The target was a C_GCAxxG_C_C family protein.

Target sequence: MNREKQVMMLHKKGYNCAQAFLSCYQDVLDIDEKKLFKMVEGLGRGIAGLEEICCIPVLMAMLTSYLETSDGSLDHPQSKLKSYACGKCLAMDFKEQIGAIHCHRILEINQERKRDCSEVLRQGVAILDECLK

Starting antibody Fv, with VH and VL each numbered sequentially: VH: QVQLVQSGAEVKKPGASVKVSCKASGYTSRLALVHWVRQAPGQGLEWVGWIFIASGVTFYAQKFRGRVTMTRDTSISTAYMELSRLRSDDTAVYYCARFELVSPDEYSLYWGRGTLVTVSS VL: QAVLTQPPSVSGAPGQRVTISCTGSSSNMGPDNEVHWYQQLPGTAPKLLIYGNNERPSGVPDRFSGSKSGTSASLAITGLQAEDEADYYCQSDEISDIRMVFGGGTQLTVL

This is the structural model for those sequences.
């Protein structure tokens, strides 16, 4: 299934933004789907409903560090600058396309643009998939 | 290991534009930042900007905003820097420096050999 | 003008130890910033000498070492050799936008 369609479907099914976004990448994660769903539940609506940082750029940074940029060296951590650079570029791309990075501001822009967070999720998937291509 | 091949030296008149290229070969990925750094004769290193290869997102030093454009063509692994409205004080060696974010090497910032751009009347 | 501050020159005799300082601010040389050092021989591109404050790439002799404390960093070269005569640059990144920031360079002369 196309991840852009899948993320919108899951969100309309009742997954919060974090659960919907991360579940779309379950196929490239060696982690049980129920564990992923539980782990990120508290990140919804800008950290547990506070409407602060949007979970999407947070999860993009987590996924790219897990899949690509982190070397996983527990004894000699040395890959963080690569993970930071990738995460920053993705977050900057997200901010440019969506208009903001904080949930409360994204919600305001949604009303202005007649957009909803299902569409924001779809755009987030498009951004991440282009980078992972 | 990554090798960067930059385009050849350029001589330009004030007011013209120059486009410098930086082609990467070896173990490269789309998750890379290409920085452009210049060095005027007898001077230190000056950062111009960067481009993120995967998305094309750019960030320029304030000094160059409005005069610099960075692009890339991922199909030929090449990044470009175009500087317009050239002045004599733009005379410098222009380096690309490619930071590979997915690399088996411990540190993976690779430098091109530089492109001399001379601006004279 | 350089963002990071380095002495413009240092000198030493063969076999001696020299240090090169690099000073920045909390935004580019704070606890979450890392400092890298480059050696530049005349007419060549900069070559990485030290990364991540104190790590050496393969092929760099252990007589080169780096350290960072507060908003200052130091490159030490022991057992000074004639081939070490070069320009040395420190570099870090601004935390918010990934831009490279450089020191003004230090010319090392071996007497």
């Amino acid at each position: 299934m196309n991840r852009e369609k899948q993320v919108m479907m899951l969100h309309k099914k009742g997954y919060n933004c974090a659960q919907a976004f991360l579940s779309c990448y379950q196929d490239v994660l060696d982690i049980d789907e129920k564990k992923l769903f539980k782990m990120v539940e508290g990140l919804g609506r800008g950290i547990a409903g506070l409407e602060e940082i949007c979970c999407i750029p947070v999860l993009m940074a987590m996924l790219t560090s897990y899949l690509e940029t982190s070397d996983g060296s527990l004894d000699h951590p040395q890959s963080k600058l690569k993970s930071y650079a990738c995460g920053k570029c993705l977050a900057m791309d997200f901010k440019e396309q969506i208009g903001a990075i904080h949930c409360h501001r994204i919600l305001e822009i949604n009303q202005e643009r007649k957009r909803d967070c299902s569409e924001v999720l779809r755009q987030g998937v498009a951004i991440l998939d282009e980078c992972l291509k | 290991q990554v090798q960067l091949v930059q385009s050849g030296a350029e001589v330009k008149k004030p007011g013209a534009s120059v486009k410098v290229s930086c082609k990467a070969s070896g173990y490269t990925s789309r998750l890379a930042l290409v920085h452009w750094v210049r060095q005027a004769p007898g001077q230190g290193l000056e950062w111009v900007g960067w481009i993120f290869i995967a998305s094309g997102v750019t960030f320029y030093a304030q000094k160059f905003r409005g005069r610099v454009t960075m692009t890339r063509d991922t199909s030929i692994s090449t990044a470009y820097m175009e500087l317009s409205r050239l002045r004599s004080d733009d005379t410098a060696v222009y380096y690309c420096a490619r930071f590979e974010l997915v690399s088996p090497d411990e540190y993976s910032l690779y430098w091109g050999r530089g492109t001399l751009v001379t601006v004279s009347s | 003008q350089a963002v990071l501050t380095q002495p413009p020159s240092v000198s030493g005799a063969p076999g001696q130890r020299v240090t090169i300082s690099c000073t920045g601010s909390s935004s580019n040389m704070g606890p979450d910033n890392e400092v890298h050092w480059y050696q530049q021989l005349p007419g060549t591109a900069p070559k990485l000498l030290i990364y991540g404050n104190n790590e050496r790439p393969s092929g760099v002799p252990d007589r080169f070492s780096g350290s960072k404390s507060g908003t200052s960093a130091s490159l030490a070269i022991t057992g000074l050799q004639a081939e070490d005569e070069a320009d040395y640059y420190c570099q870090s990144d601004e935390i918010s936008d990934i831009r490279m920031v450089f020191g003004g360079g230090t010319q090392l002369t071996v007497l």

Every structure and binding outcome described here was computed, and none came from a measurement.

## Round 1: VH position 59

The first replacement was F to Y at position 59 of VH, where the phenylalanine only grazed target M92. The predicted interface was about as good as that of the parent, the best design so far. Y59 rested more fully against M92, and VL D32 formed a salt bridge with target K80, but neither brought a clear benefit. The starting design remained the parent.

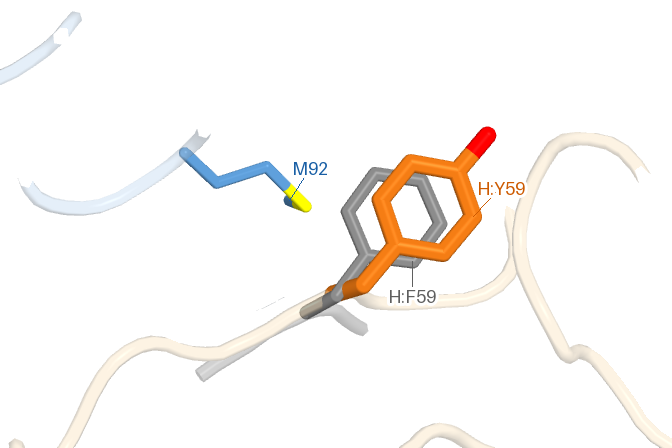
F to Y at VH position 59 beside target M92, with the old side chain gray, the new one orange and the target residue blue. Dashes in these pictures mark polar contacts in a single prediction; the text counts only contacts that most of the models share.

## Round 2: VH position 33

VH L33, in CDR-H1, lay against target C89 before the replacement of L to F at position 33. This variant was predicted to bind much like the parent and was set aside. The ring reached target A85 as well as C89, and VH R30 gained a hydrogen bond to the backbone of target K133. Either hydrophobic side chain seemed adequate here.

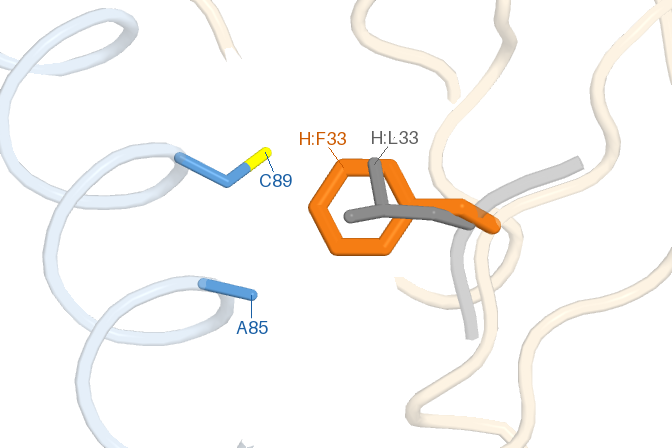
L to F at VH position 33, with target A85 and C89.

## Round 3: VH position 99

Next came F to W at position 99 of VH, a CDR-H3 residue that leaned on target K82. Modelled binding moved upward, and the variant became the parent. W99 kept K82 and extended to target L81 and A85, while VL E34 lost its contact with L81. The larger indole probably covered this helical surface more completely. The bridge between VL D32 and target K80 also appeared, though it had brought no evident gain in round 1.

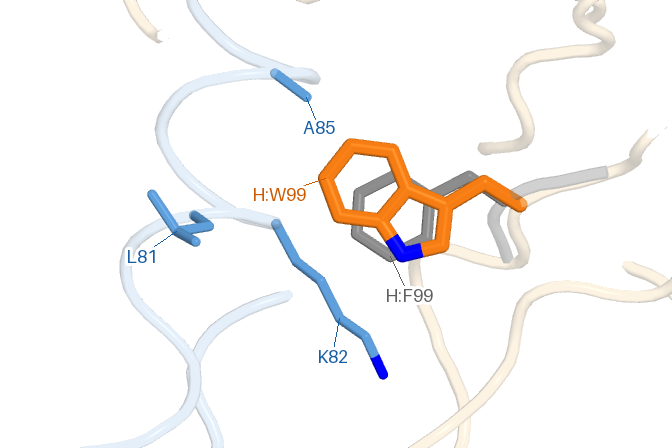
F to W at VH position 99, with target L81, K82 and A85.

## Round 4: VH position 31

The replacement of L to S at position 31 of VH changed a residue nestled against target E68, C86 and C131. The predicted interface was far worse than the parent's, so leucine stayed. Serine retained only E68, and the binder shifted. Despite some new contacts elsewhere, VH W50, F52 and V57 lost touch with target M92, C131 and D93, respectively. A small polar side chain apparently could not fill the nonpolar space beside the two cysteines.

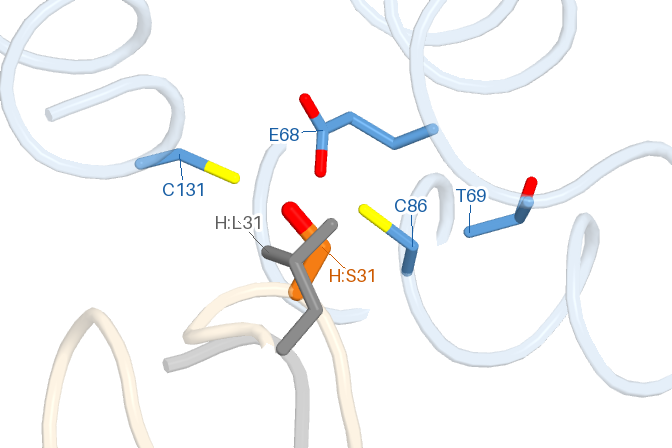
L to S at VH position 31, with target E68, T69, C86 and C131.

## Round 5: VL position 96

In CDR-L3, S to T at position 96 of VL altered a residue that just brushed target K88. The variant was expected to bind about as well as the parent, which was retained. T96 made a backbone hydrogen bond to K88. Such a bond needs no particular side chain, and the added methyl group seemed to offer little.

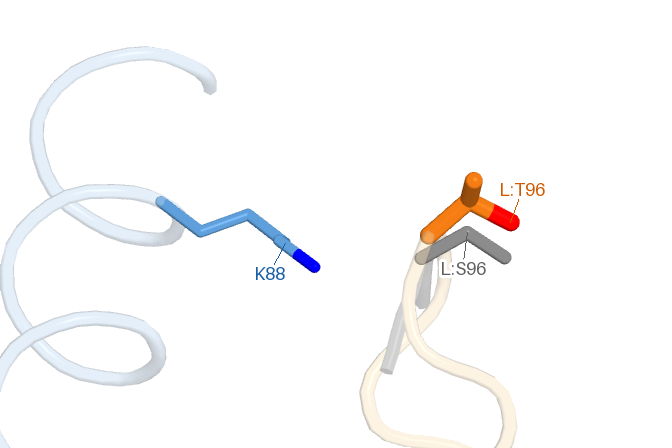
S to T at VL position 96, with target K88.

## Round 6: VH position 54

VH A54, in CDR-H2, sat against target C131, and this round tried A to I at position 54. Computed binding fell relative to the parent, and alanine was kept. Isoleucine touched target E130 as well as C131, but VH F52 lost its own contact with C131. The branched side chain may have crowded out its aromatic neighbour.

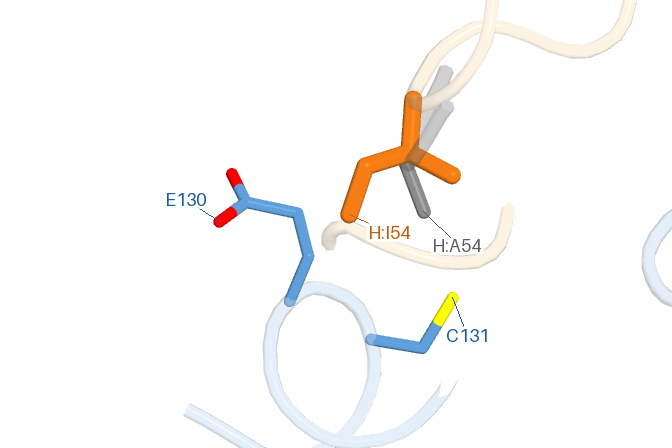
A to I at VH position 54, with target E130 and C131.

## Round 7: VH position 55

The next replacement was S to R at position 55 of VH, where serine scarcely reached target D93. The modelled interface was better than the parent's, and this variant took its place. R55 formed salt bridges with target D93 and E130 and lay along I127 and C131. Elsewhere, the backbones of VH E100 and S103 gained hydrogen bonds to target K82 and E68, respectively. Arginine likely suited the site because its long stem could cover nonpolar surface while its positive tip met both acids.

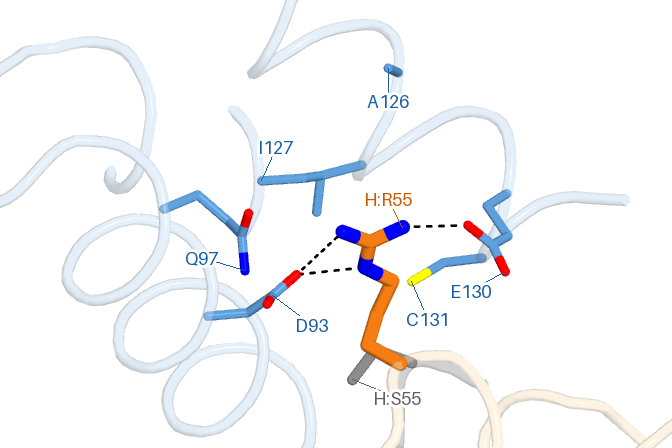
S to R at VH position 55, with target residues including D93, I127, E130 and C131.

## Round 8: VH position 55

With the arginine bridging target D93 and E130 and touching I127 and C131, this round made R to I at position 55 of VH. The variant was predicted to be a far weaker binder than the parent and was dropped. I55 touched target L90, D93, E130 and C131 but could form no salt bridges. The pose moved, separating VH W50 from target M92, VH V57 from target D93 and VH W99 from target L81. Hydrophobic bulk seemed a poor substitute for positive charge between two carboxylates.

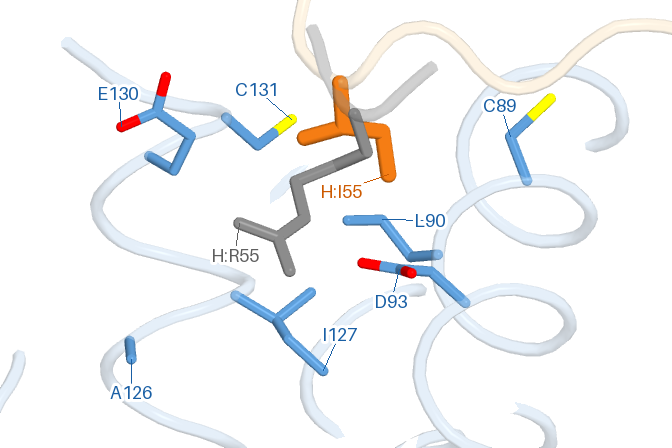
R to I at VH position 55, with target residues including L90, D93, E130 and C131.

## Round 9: VL position 32

The replacement of D to R at position 32 of VL reversed the charge of a residue salt-bridged to target K80. Predicted binding moved neither clearly up nor down, and the parent stood. R32 made no lasting contact with the target, and VH S108 lost its hydrogen bond to target K82. The K80 bridge therefore appeared to contribute little, perhaps because water competed for both charges.

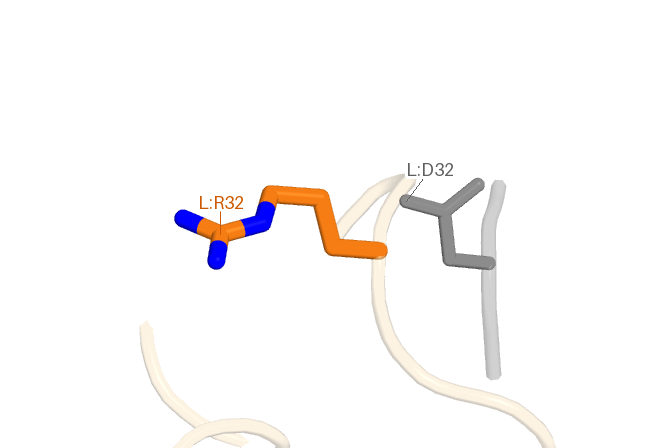
D to R at VL position 32, with the old binder laid onto the new pose and no target residue near enough to draw.

## Round 10: VL position 93

VL D93, in CDR-L3, had no consistent contact with the target before the replacement of D to Y at position 93. The computed interface improved on the parent's, and the tyrosine was carried forward. Y93 settled against target L81, which VH W99 also touched. VL D32 gained a hydrogen bond to target Y84, and VL S96 a backbone hydrogen bond to target K88. An aromatic ring was plausibly a better neighbour for leucine than a carboxylate, and it may have steadied the surrounding loops.

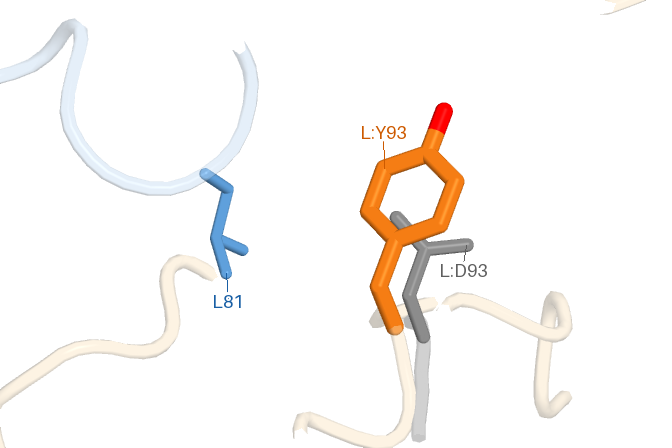
D to Y at VL position 93, with target L81.

## Round 11: VH position 104

In CDR-H3, P to S at position 104 of VH changed a residue that made no regular contact with the target. The variant's predicted binding was essentially that of the parent, so proline stayed. S104 also found no stable partner. Its neighbour VH S103 traded a hydrogen bond to the backbone of target T69 for bonds to the backbones of E68 and S70, and rested against T69. The two arrangements seemed roughly equivalent.

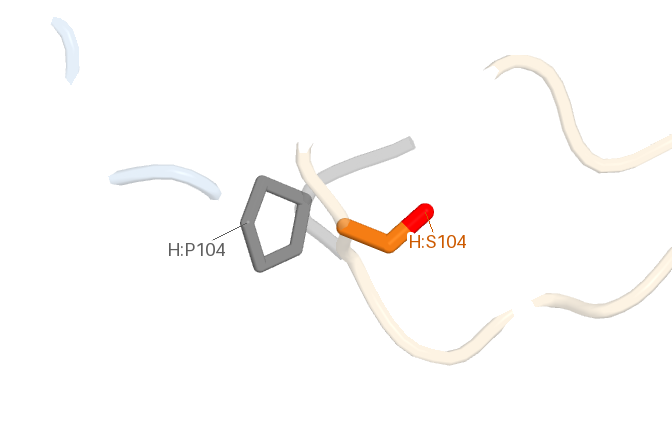
P to S at VH position 104, with no target residue near enough to draw.

## Round 12: VH position 103

This round tried S to A at position 103 of VH. The serine touched target D71, hydrogen-bonded to the backbone of T69 and shared a backbone-to-backbone bond with E68. Modelled binding held about level, leaving the parent unchanged. Alanine lost the T69 hydrogen bond but kept the one to E68, and it fitted against T69, S70 and D71. The hydroxyl appeared dispensable, possibly because close packing made up for it.

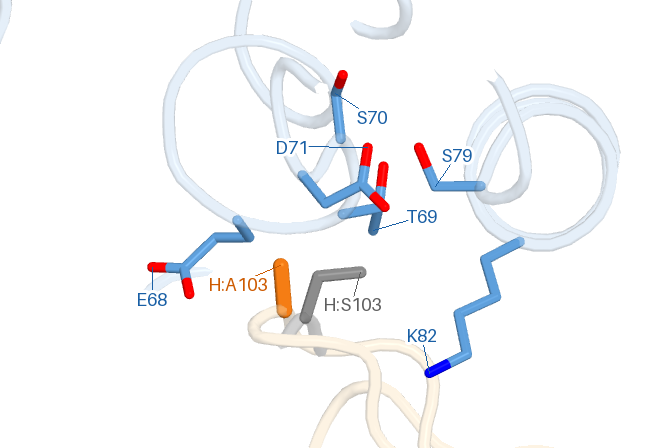
S to A at VH position 103, with target residues including E68, T69, S70 and D71.

## Round 13: VL position 95

VL I95 rested on target Y84, and the replacement was I to T at position 95. The predicted interface roughly matched the parent's, and isoleucine was retained. Threonine still lay against Y84, suggesting that a smaller branched side chain was enough for this contact.

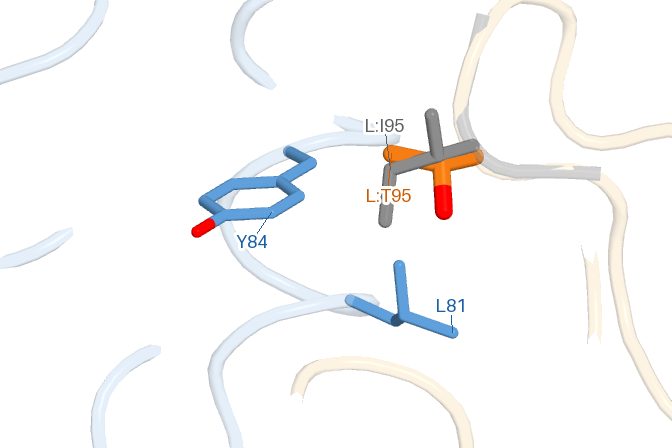
I to T at VL position 95, with target L81 and Y84.

## Round 14: VH position 30

The replacement of R to K at position 30 of VH altered a residue that held target E130 through a salt bridge and a hydrogen bond to its backbone. The variant was computed to bind about as well as the parent and was not adopted. Lysine lost both interactions and only skimmed target E130 and K133. The contacts did not explain why this cost so little.

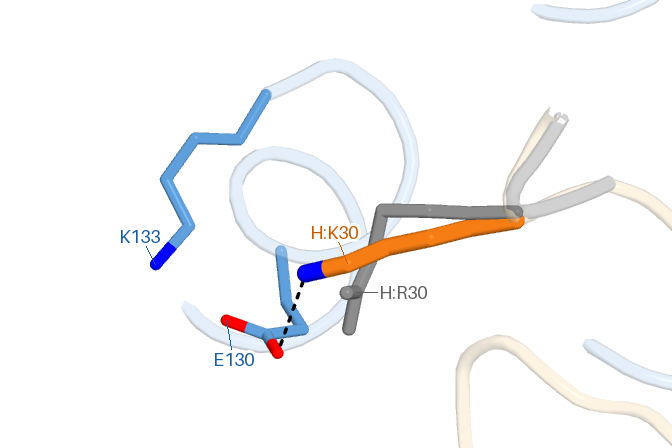
R to K at VH position 30, with target E130 and K133.

## The resulting design

The best design was the parent established in round 10. It combined F to W at VH position 99, S to R at VH position 55 and D to Y at VL position 93. Its interface was predicted with confidence and ranked far above that of the starting design.

Final sequence: VH: QVQLVQSGAEVKKPGASVKVSCKASGYTSRLALVHWVRQAPGQGLEWVGWIFIARGVTFYAQKFRGRVTMTRDTSISTAYMELSRLRSDDTAVYYCARWELVSPDEYSLYWGRGTLVTVSS VL: QAVLTQPPSVSGAPGQRVTISCTGSSSNMGPDNEVHWYQQLPGTAPKLLIYGNNERPSGVPDRFSGSKSGTSASLAITGLQAEDEADYYCQSYEISDIRMVFGGGTQLTVL

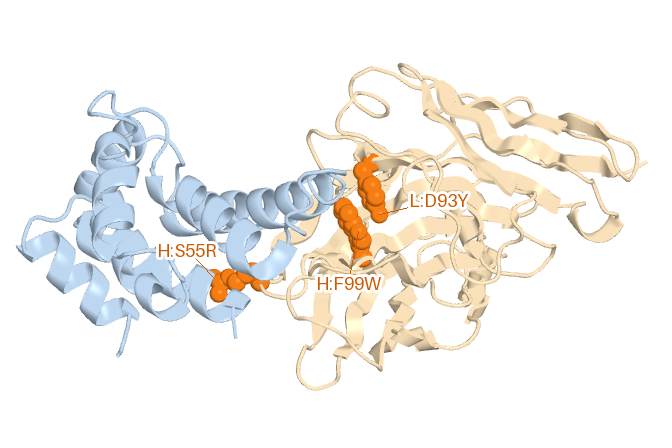
The whole final complex, with the target pale blue, the binder pale orange and the side chains that differ from the start as orange spheres.

## What the predictions favored

The predictions favored a long, positively charged side chain at VH 55, between target D93 and E130. They also favored large aromatics around target L81: tryptophan at VH 99, which also covered K82 and A85, and tyrosine at VL 93. Near target C131, they preferred hydrophobic leucine at VH 31 and small alanine at VH 54. VH W50, F52 and L101 and VL I98 supplied further packing along the target helix from K82 to M92, though they were never varied.

The replacements to avoid were serine at VH 31 and isoleucine at VH 55, which both shifted the pose and sharply weakened predicted binding, and, less severely, the bulkier isoleucine at VH 54. VH 30, 33, 59, 103 and 104 and VL 32, 95 and 96 each tolerated the one alternative tried. An added contact or a lost salt bridge was therefore a poor guide by itself. The modelled gains came from matching charge at the acidic pair and covering the nonpolar surface around target L81.